# Designing a minibinder against a Streptomyces DUF6924 protein

The target was the DUF6924 domain-containing protein from Streptomyces sp. PSKA30.

Target sequence: MKTLTNISDRDELDPLIVRTHYGDDRAWDALKQLLLPPAQDADTDVPCFVDDPQWDGASVDDVLAAVAADEELRKHLRVVFLADRLTMETVDHPLLVVTTTTRDECEDDEEWEFVVEYGREFRAVPQATGDIHVNLQLANMDYPDFSSVADRDPDGIYRNVVDPGQY

Starting minibinder: GRKSFVVKMTRPDDDGNLRNVLNMSIEEDEDGKEVIKVRAYLVPPSDDDDDEPTREMEVDGEDDDDFDLFEIIRDEVKEFRKEVREEFR

In silico complex, binder last:
């Protein structure tokens, strides 16, 4: 049905961001500016953006179904980011973060309940996108390590940003 | 370009605050071959001695099959985390 287009250039460490709200191109461009490296480092890490109007108004389940239908994404992608109406309409542009882990991938109910203890979805500031994605892709952290932080935030937003050069 | 990632442990209730720090970089070996180095560190809360990784691995950066590369890295990271958890349980 809906398919994720223009993702063939995506590296495993590139976050996947699916635009699901198409009524505000200025907000979308502002979000992308927050996520782009400085102009002098144009070859550094850039998220993979799905900017295709077929996704306008798509639900989380619509996006997850498309991820599951793509063999490479199903095998490797651990988290997906949605730029939805709230993302566009809020000044902080909080992305919706969604685990791609399914119950069938878990050995038992306890593992599944651990993954989704704080929900399947949470909000994160765009600047945290790379940290969330890379740590989950490399299995260095677990999904609730991020979703629990968002759950404790007064506005439900994960706001922790780590300076890569600090270490 | 060089890719570097900083990773930290998100289990904040340990007063020792040991963190897994992963640094991934694309480098060249002495033969000019492109390699990916992954360095894992334990970062004590008040210790400035973070020059030496607790664990390091090196992977051929010219690999066309990224699946095998990341599965190797994931397995090593999982084993490292298991060792840390057992030490502090």

Every structure and every verdict on binding here was computed, not measured.

## 1. K3Y and T10Y

Placing two tyrosines in the binder's first strand, K3Y and T10Y, left predicted binding about the same. Neither the starting design nor this variant could be placed reliably on the target, so there were no contacts to compare. The starting design remained the parent.

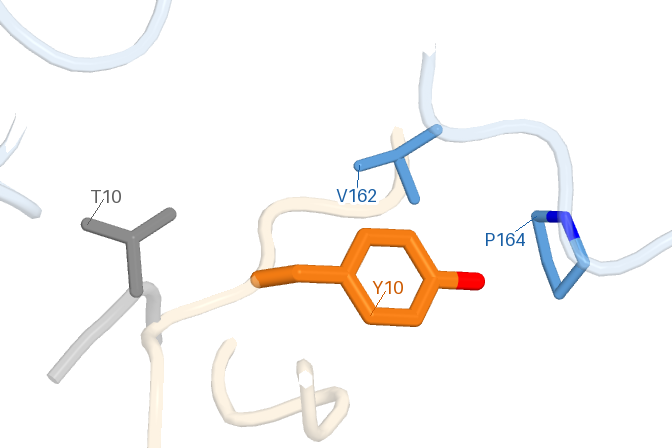
T10Y near target Pro164 and Val162, with the old side chain gray, the new one orange and target residues blue. Each close-up shows one of several predicted models, with close polar atoms joined by dashes; a bond that most other predictions lack is treated as absent in the text.

## 2. N20R, D31E and D68S

N20R in the second strand, with the loop swaps D31E and D68S, was predicted to improve binding. A defined pose emerged, in which binder Arg20 hydrogen-bonded to the backbone of target Asn140, while Glu31 and Ser68 made no lasting contact. Arginine's long reach may have helped, though no swap was tested alone. This variant became the parent.

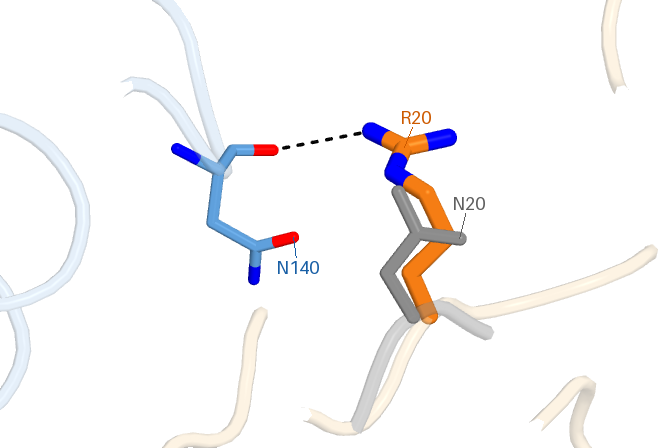
N20R beside target Asn140.

## 3. M9F and R81M

With M9F in the first strand and R81M in the helix, predicted affinity fell sharply, and the pose became uncertain. Binder Met9 had only grazed target Asn135. Arg81, however, had hydrogen-bonded to the target's Ala139 backbone, rested against Asn140 and Met141, and formed a salt bridge with Asp142. Methionine can make neither polar link, although the bulky phenylalanine may also have contributed.

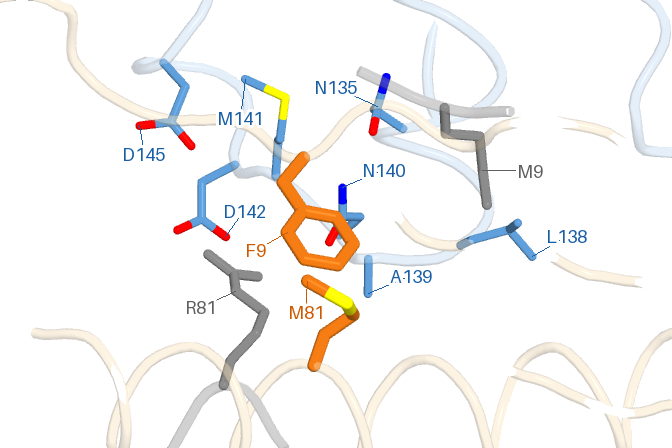
M9F and R81M on the parent's pose, with target residues including Asn135, Ala139 and Asp142.

## 4. M9A

On its own, M9A was predicted to be advantageous, and it was carried forward. The binder traded methionine's faint contact with target Asn135 for alanine's equally faint contacts with Asn140 and Met141. These explained little, but a small side chain may have let the strand sit more comfortably.

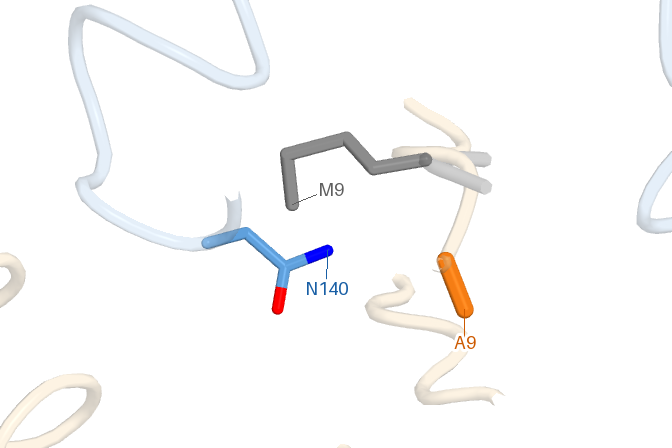
M9A beside target Asn140.

## 5. T10G, D48E and R74Y

The combination of T10G, D48E and R74Y was predicted to be severely damaging, and no reliable pose remained. In the binder's helix, Arg74 had lain against target Gln137, Leu138 and Ala139 and hydrogen-bonded to the Leu136 and Gln137 backbones, despite sitting against the like-charged target Arg78. Binder Thr10 had only brushed Met141 and Asp145, and loop residue Asp48 had no stable contact. Losing the arginine's bonds was one plausible cause, and glycine loosening the strand was another.

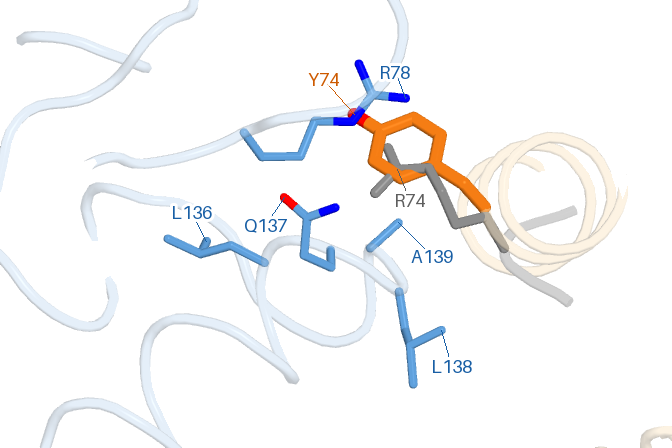
R74Y with target Arg78 and Leu136 through Ala139.

## 6. V7H and R74F

Predicted affinity dropped steeply with V7H and R74F, and the binder's placement became unclear. Val7, in the first strand, had nestled against target Val134, Asn135 and Asn140, where a larger, more polar histidine might fit poorly. Phenylalanine also lacked the hydrogen-bond donors of binder Arg74. The two effects could not be separated.

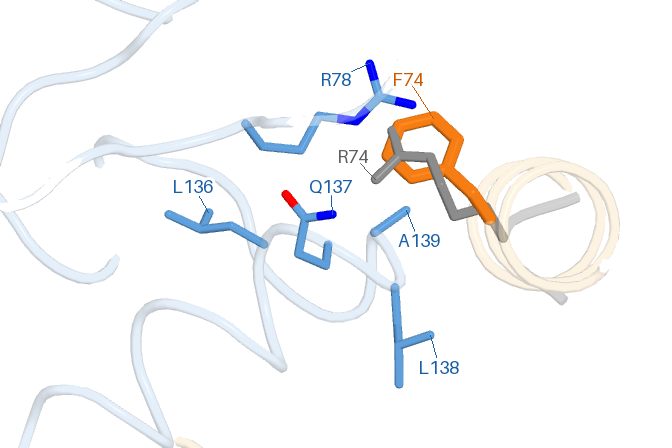
R74F with target Arg78 and Leu136 through Ala139.

## 7. V77I and R81Y

Two helix swaps, V77I and R81Y, were predicted to impair binding, leaving no dependable pose. Binder Val77 and Arg81 had both touched target Asn140. Isoleucine added bulk there, while tyrosine could not replace the salt bridge to target Asp142.

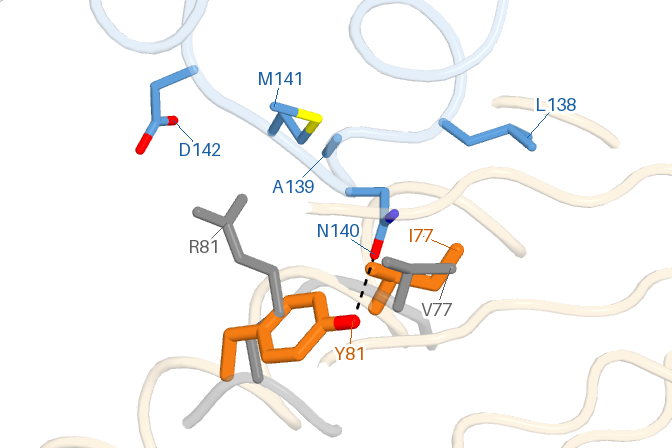
V77I and R81Y with target Leu138 through Asp142.

## 8. R20I and R81K

R20I with R81K was predicted to impair binding greatly, and the pose dissolved. Isoleucine could not supply the side-chain hydrogen bonding of binder Arg20 to target Asn140. Lysine kept the charge at binder position 81, but its single amino group may have struggled to serve both target Ala139 and Asp142. Either loss could have been responsible.

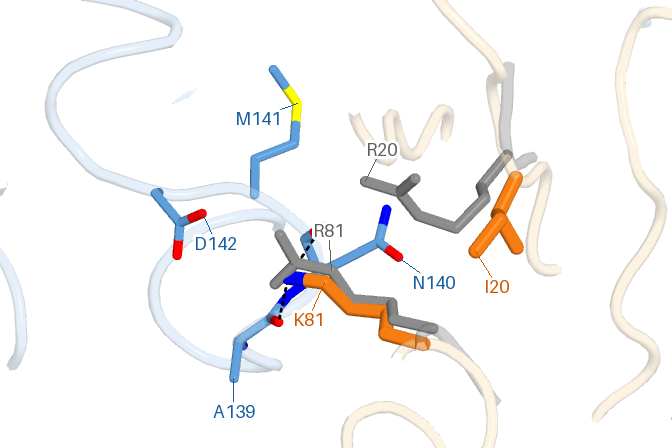
R20I and R81K with target Ala139 through Asp142.

## 9. R11G and L69P

Predicted affinity rose with R11G in the first strand and L69P at the start of the helix, giving a new parent. Neither position held a steady target contact before or after, and binder Glu71 lost a salt bridge with target Arg78. The contacts did not explain the gain.

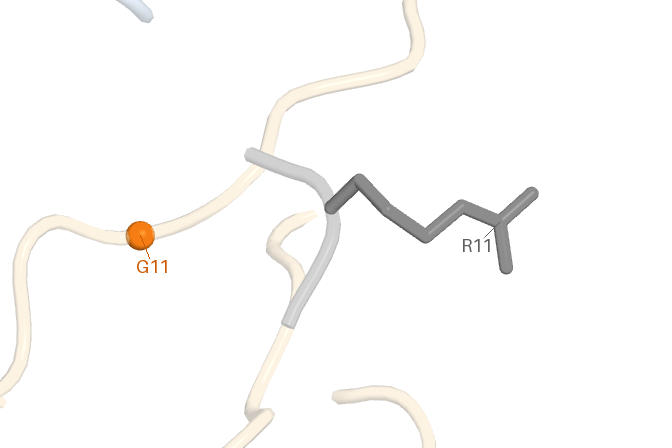
R11G, with no target residue close enough to draw.

## 10. R74L

The single swap R74L was predicted to be highly damaging, with no trustworthy pose. Leucine removed the charge next to target Arg78, but also the hydrogen bonds to the Leu136 and Gln137 backbones. In this parent, a large hydrophobic side chain was apparently a poor substitute.

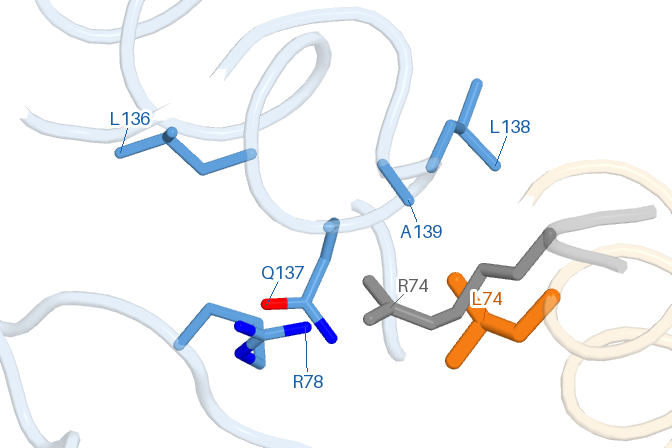
R74L with target Arg78 and Leu136 through Ala139.

## 11. F5K and R74A

Together, F5K and R74A were predicted to improve binding, and both were kept. In the binder's first strand, Phe5 had leaned on target Leu13 and Asp45, whereas Lys5 formed salt bridges with Asp11 and Asp45. Binder Ala74 retained only the contact with Leu138. The pose shifted, and binder Lys8 reached target Pro164.

Arg74 was therefore replaceable. Perhaps alanine allowed a repositioning that larger replacements had not, or the new salt bridges made up for the lost hydrogen bonds.

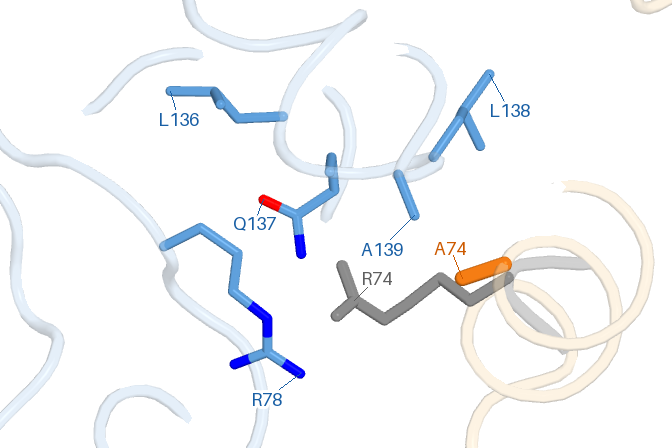
R74A with target Arg78 and Leu136 through Ala139.

## 12. Y41N, A74Y and R81M

A large fall in predicted affinity followed Y41N, A74Y and R81M. In the binder's third strand, Asn41 gave up tyrosine's contact with target Tyr167. Met81 still touched Asn140 but lost the links to Ala139 and Asp142. Tyr74 added target Glu12 and Leu13 to its Leu138 contact, yet the pose moved, and binder Met24, Val43 and Phe70 lost their contacts with Leu13, Tyr167 and Glu12, respectively. Gains elsewhere, including a hydrogen bond from binder Arg85 to the Ala139 backbone, evidently did not compensate.

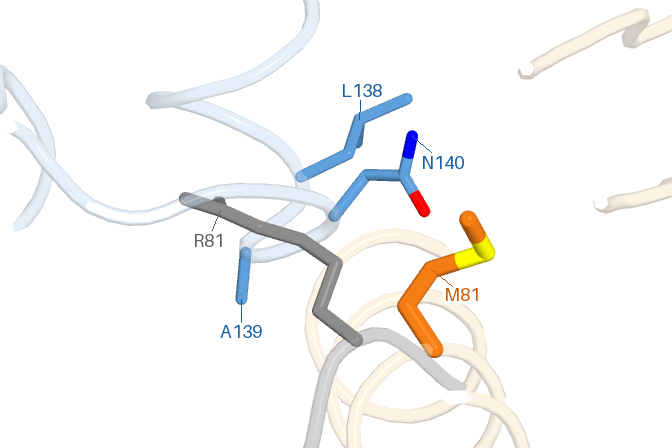
R81M with target Leu138, Ala139 and Asn140.

## 13. T10V

T10V was predicted to be tolerated, with no clear gain, so the parent stayed. Like threonine, binder Val10 touched target Val162 and hydrogen-bonded to Asn135 through its own backbone, and it also reached Pro164. The two side chains share a branched shape, and the hydroxyl appeared dispensable.

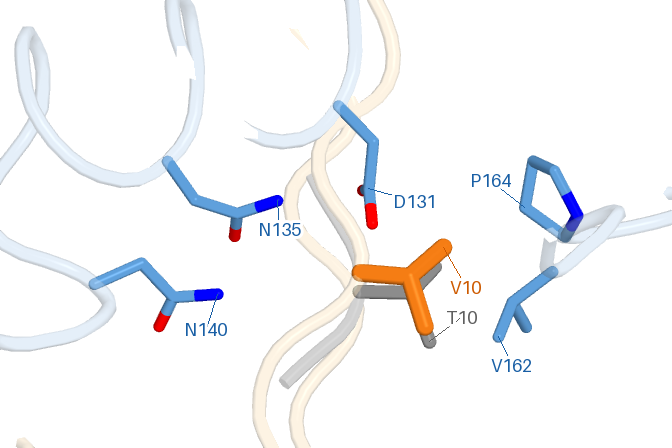
T10V with target residues including Asn135, Val162 and Pro164.

## 14. T10V, P12V and F70Y

Combining T10V with P12V and F70Y was predicted to be advantageous, and this variant became the parent. Binder Val10 again reached target Pro164. Further along the strand, Val12 kept proline's contact with Met141 and added Val162. In the helix, Tyr70 kept phenylalanine's contacts with Glu12 and Leu13 and added Leu138.

Binder Val7 also gained Leu13, and Asp14 gained Val149 and a backbone hydrogen bond to Arg152, while Val77 left Asn140. Since T10V alone had changed little, the gain probably needed at least one of the other swaps, perhaps through broader hydrophobic packing.

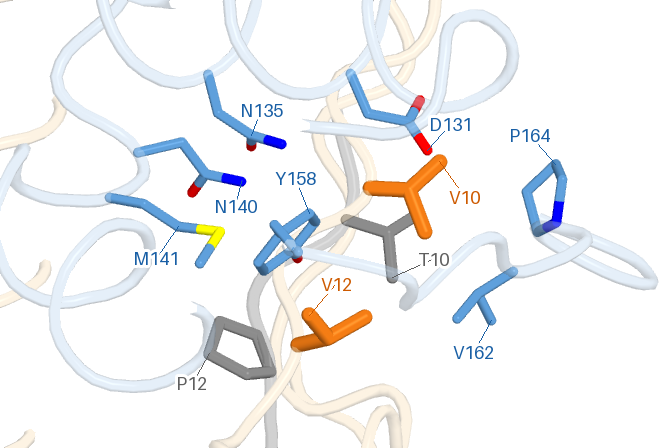
T10V and P12V with target residues including Met141, Val162 and Pro164.

## 15. D14G, V43K and P53R

Three loop swaps, D14G, V43K and P53R, made little difference to predicted affinity and were not kept. Binder Gly14 preserved the backbone hydrogen bond to target Arg152 but lost Val149 and Asn160. Lys43 gave up valine's contact with Tyr167, and position 53 remained without a steady partner. New links from binder Lys8 to the Pro164 backbone, Val10 to Tyr167 and Arg20 to Asp145 may have offset these losses and reduced packing by Val12 and Leu18.

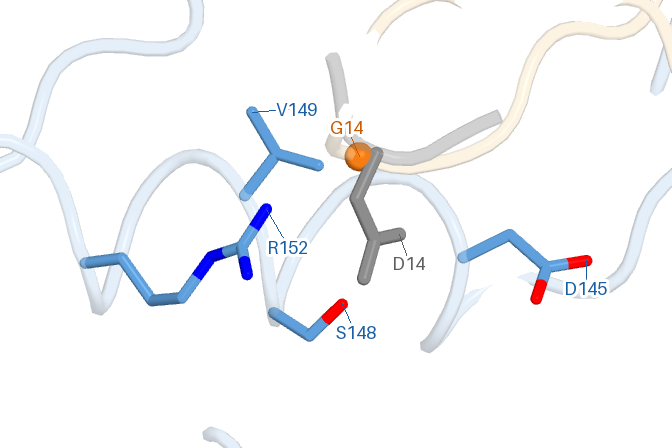
D14G with target Asp145, Ser148, Val149 and Arg152.

## 16. K8N and D14G

Pairing K8N with D14G was predicted to impair binding, so the parent stood. Binder Lys8 had stretched along target Pro164 and Tyr167 and hydrogen-bonded to the Tyr167 backbone, but the shorter asparagine kept only Pro164. Gly14 now had no stable contact, and binder Ala9 and Val12 also lost packing. D14G had been tolerated in other company, which cast suspicion on K8N without isolating it.

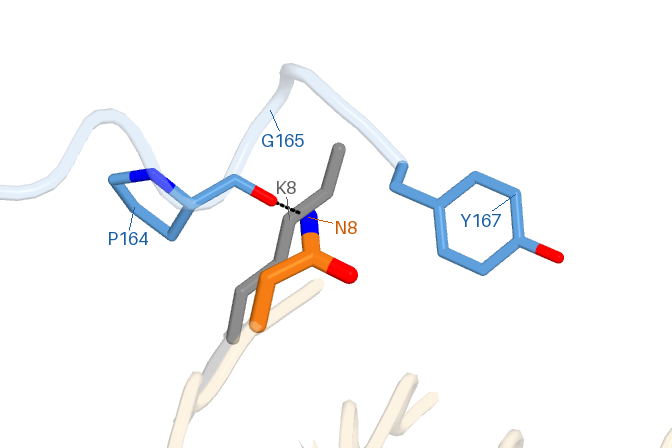
K8N with target Pro164, Gly165 and Tyr167.

## The final design and what the target favored

Variant 14 was the best overall, with a confidently modelled interface and far better predicted binding than the start. It carried F5K, M9A, T10V, R11G, P12V, N20R, D31E, D68S, L69P, F70Y and R74A.

Final sequence: GRKSKVVKAVGVDDDGNLRRVLNMSIEEDEEGKEVIKVRAYLVPPSDDDDDEPTREMEVDGEDDDDFSPYEIIADEVKEFRKEVREEFR

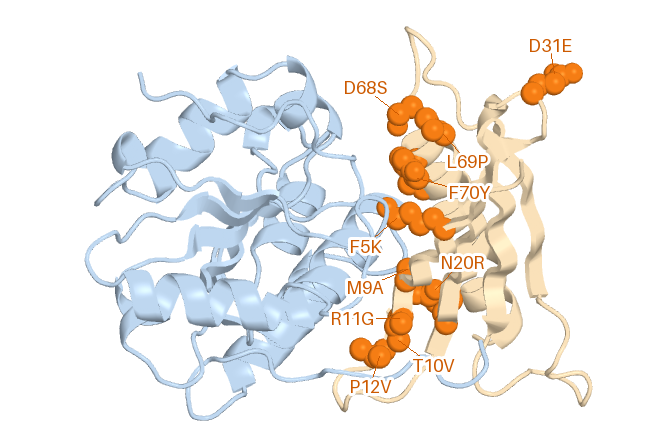
The final complex, with the target pale blue, the binder pale orange and the changed side chains as orange spheres.

The predictions favored a binder that gripped the target's Asn135 to Asp142 stretch with both strands and helix. Binder Arg20 hydrogen-bonded to Asn140, and Arg81 linked the Ala139 backbone with Asp142. Every variant replacing Arg81 was predicted to bind worse, though each carried other swaps.

Along the first strand, the predictions favored alanine at binder position 9 and compact hydrophobic residues at 7, 10 and 12, facing target Leu13, Val134, Met141, Val162 and Pro164. Long Lys8, with Val21, Tyr41 and Val43, covered target Tyr167, while binder Asp14 and Asp15 engaged Arg152. Around target Leu138, the favored arrangement combined an aromatic residue at binder position 70, hydrophobic Leu22 and Met24, and a small Ala74, which arrived together with Lys5.

The changes to avoid, on these predictions, were leucine or an aromatic residue at binder position 74 and, less certainly, replacing Arg20 or Arg81 or shortening Lys8.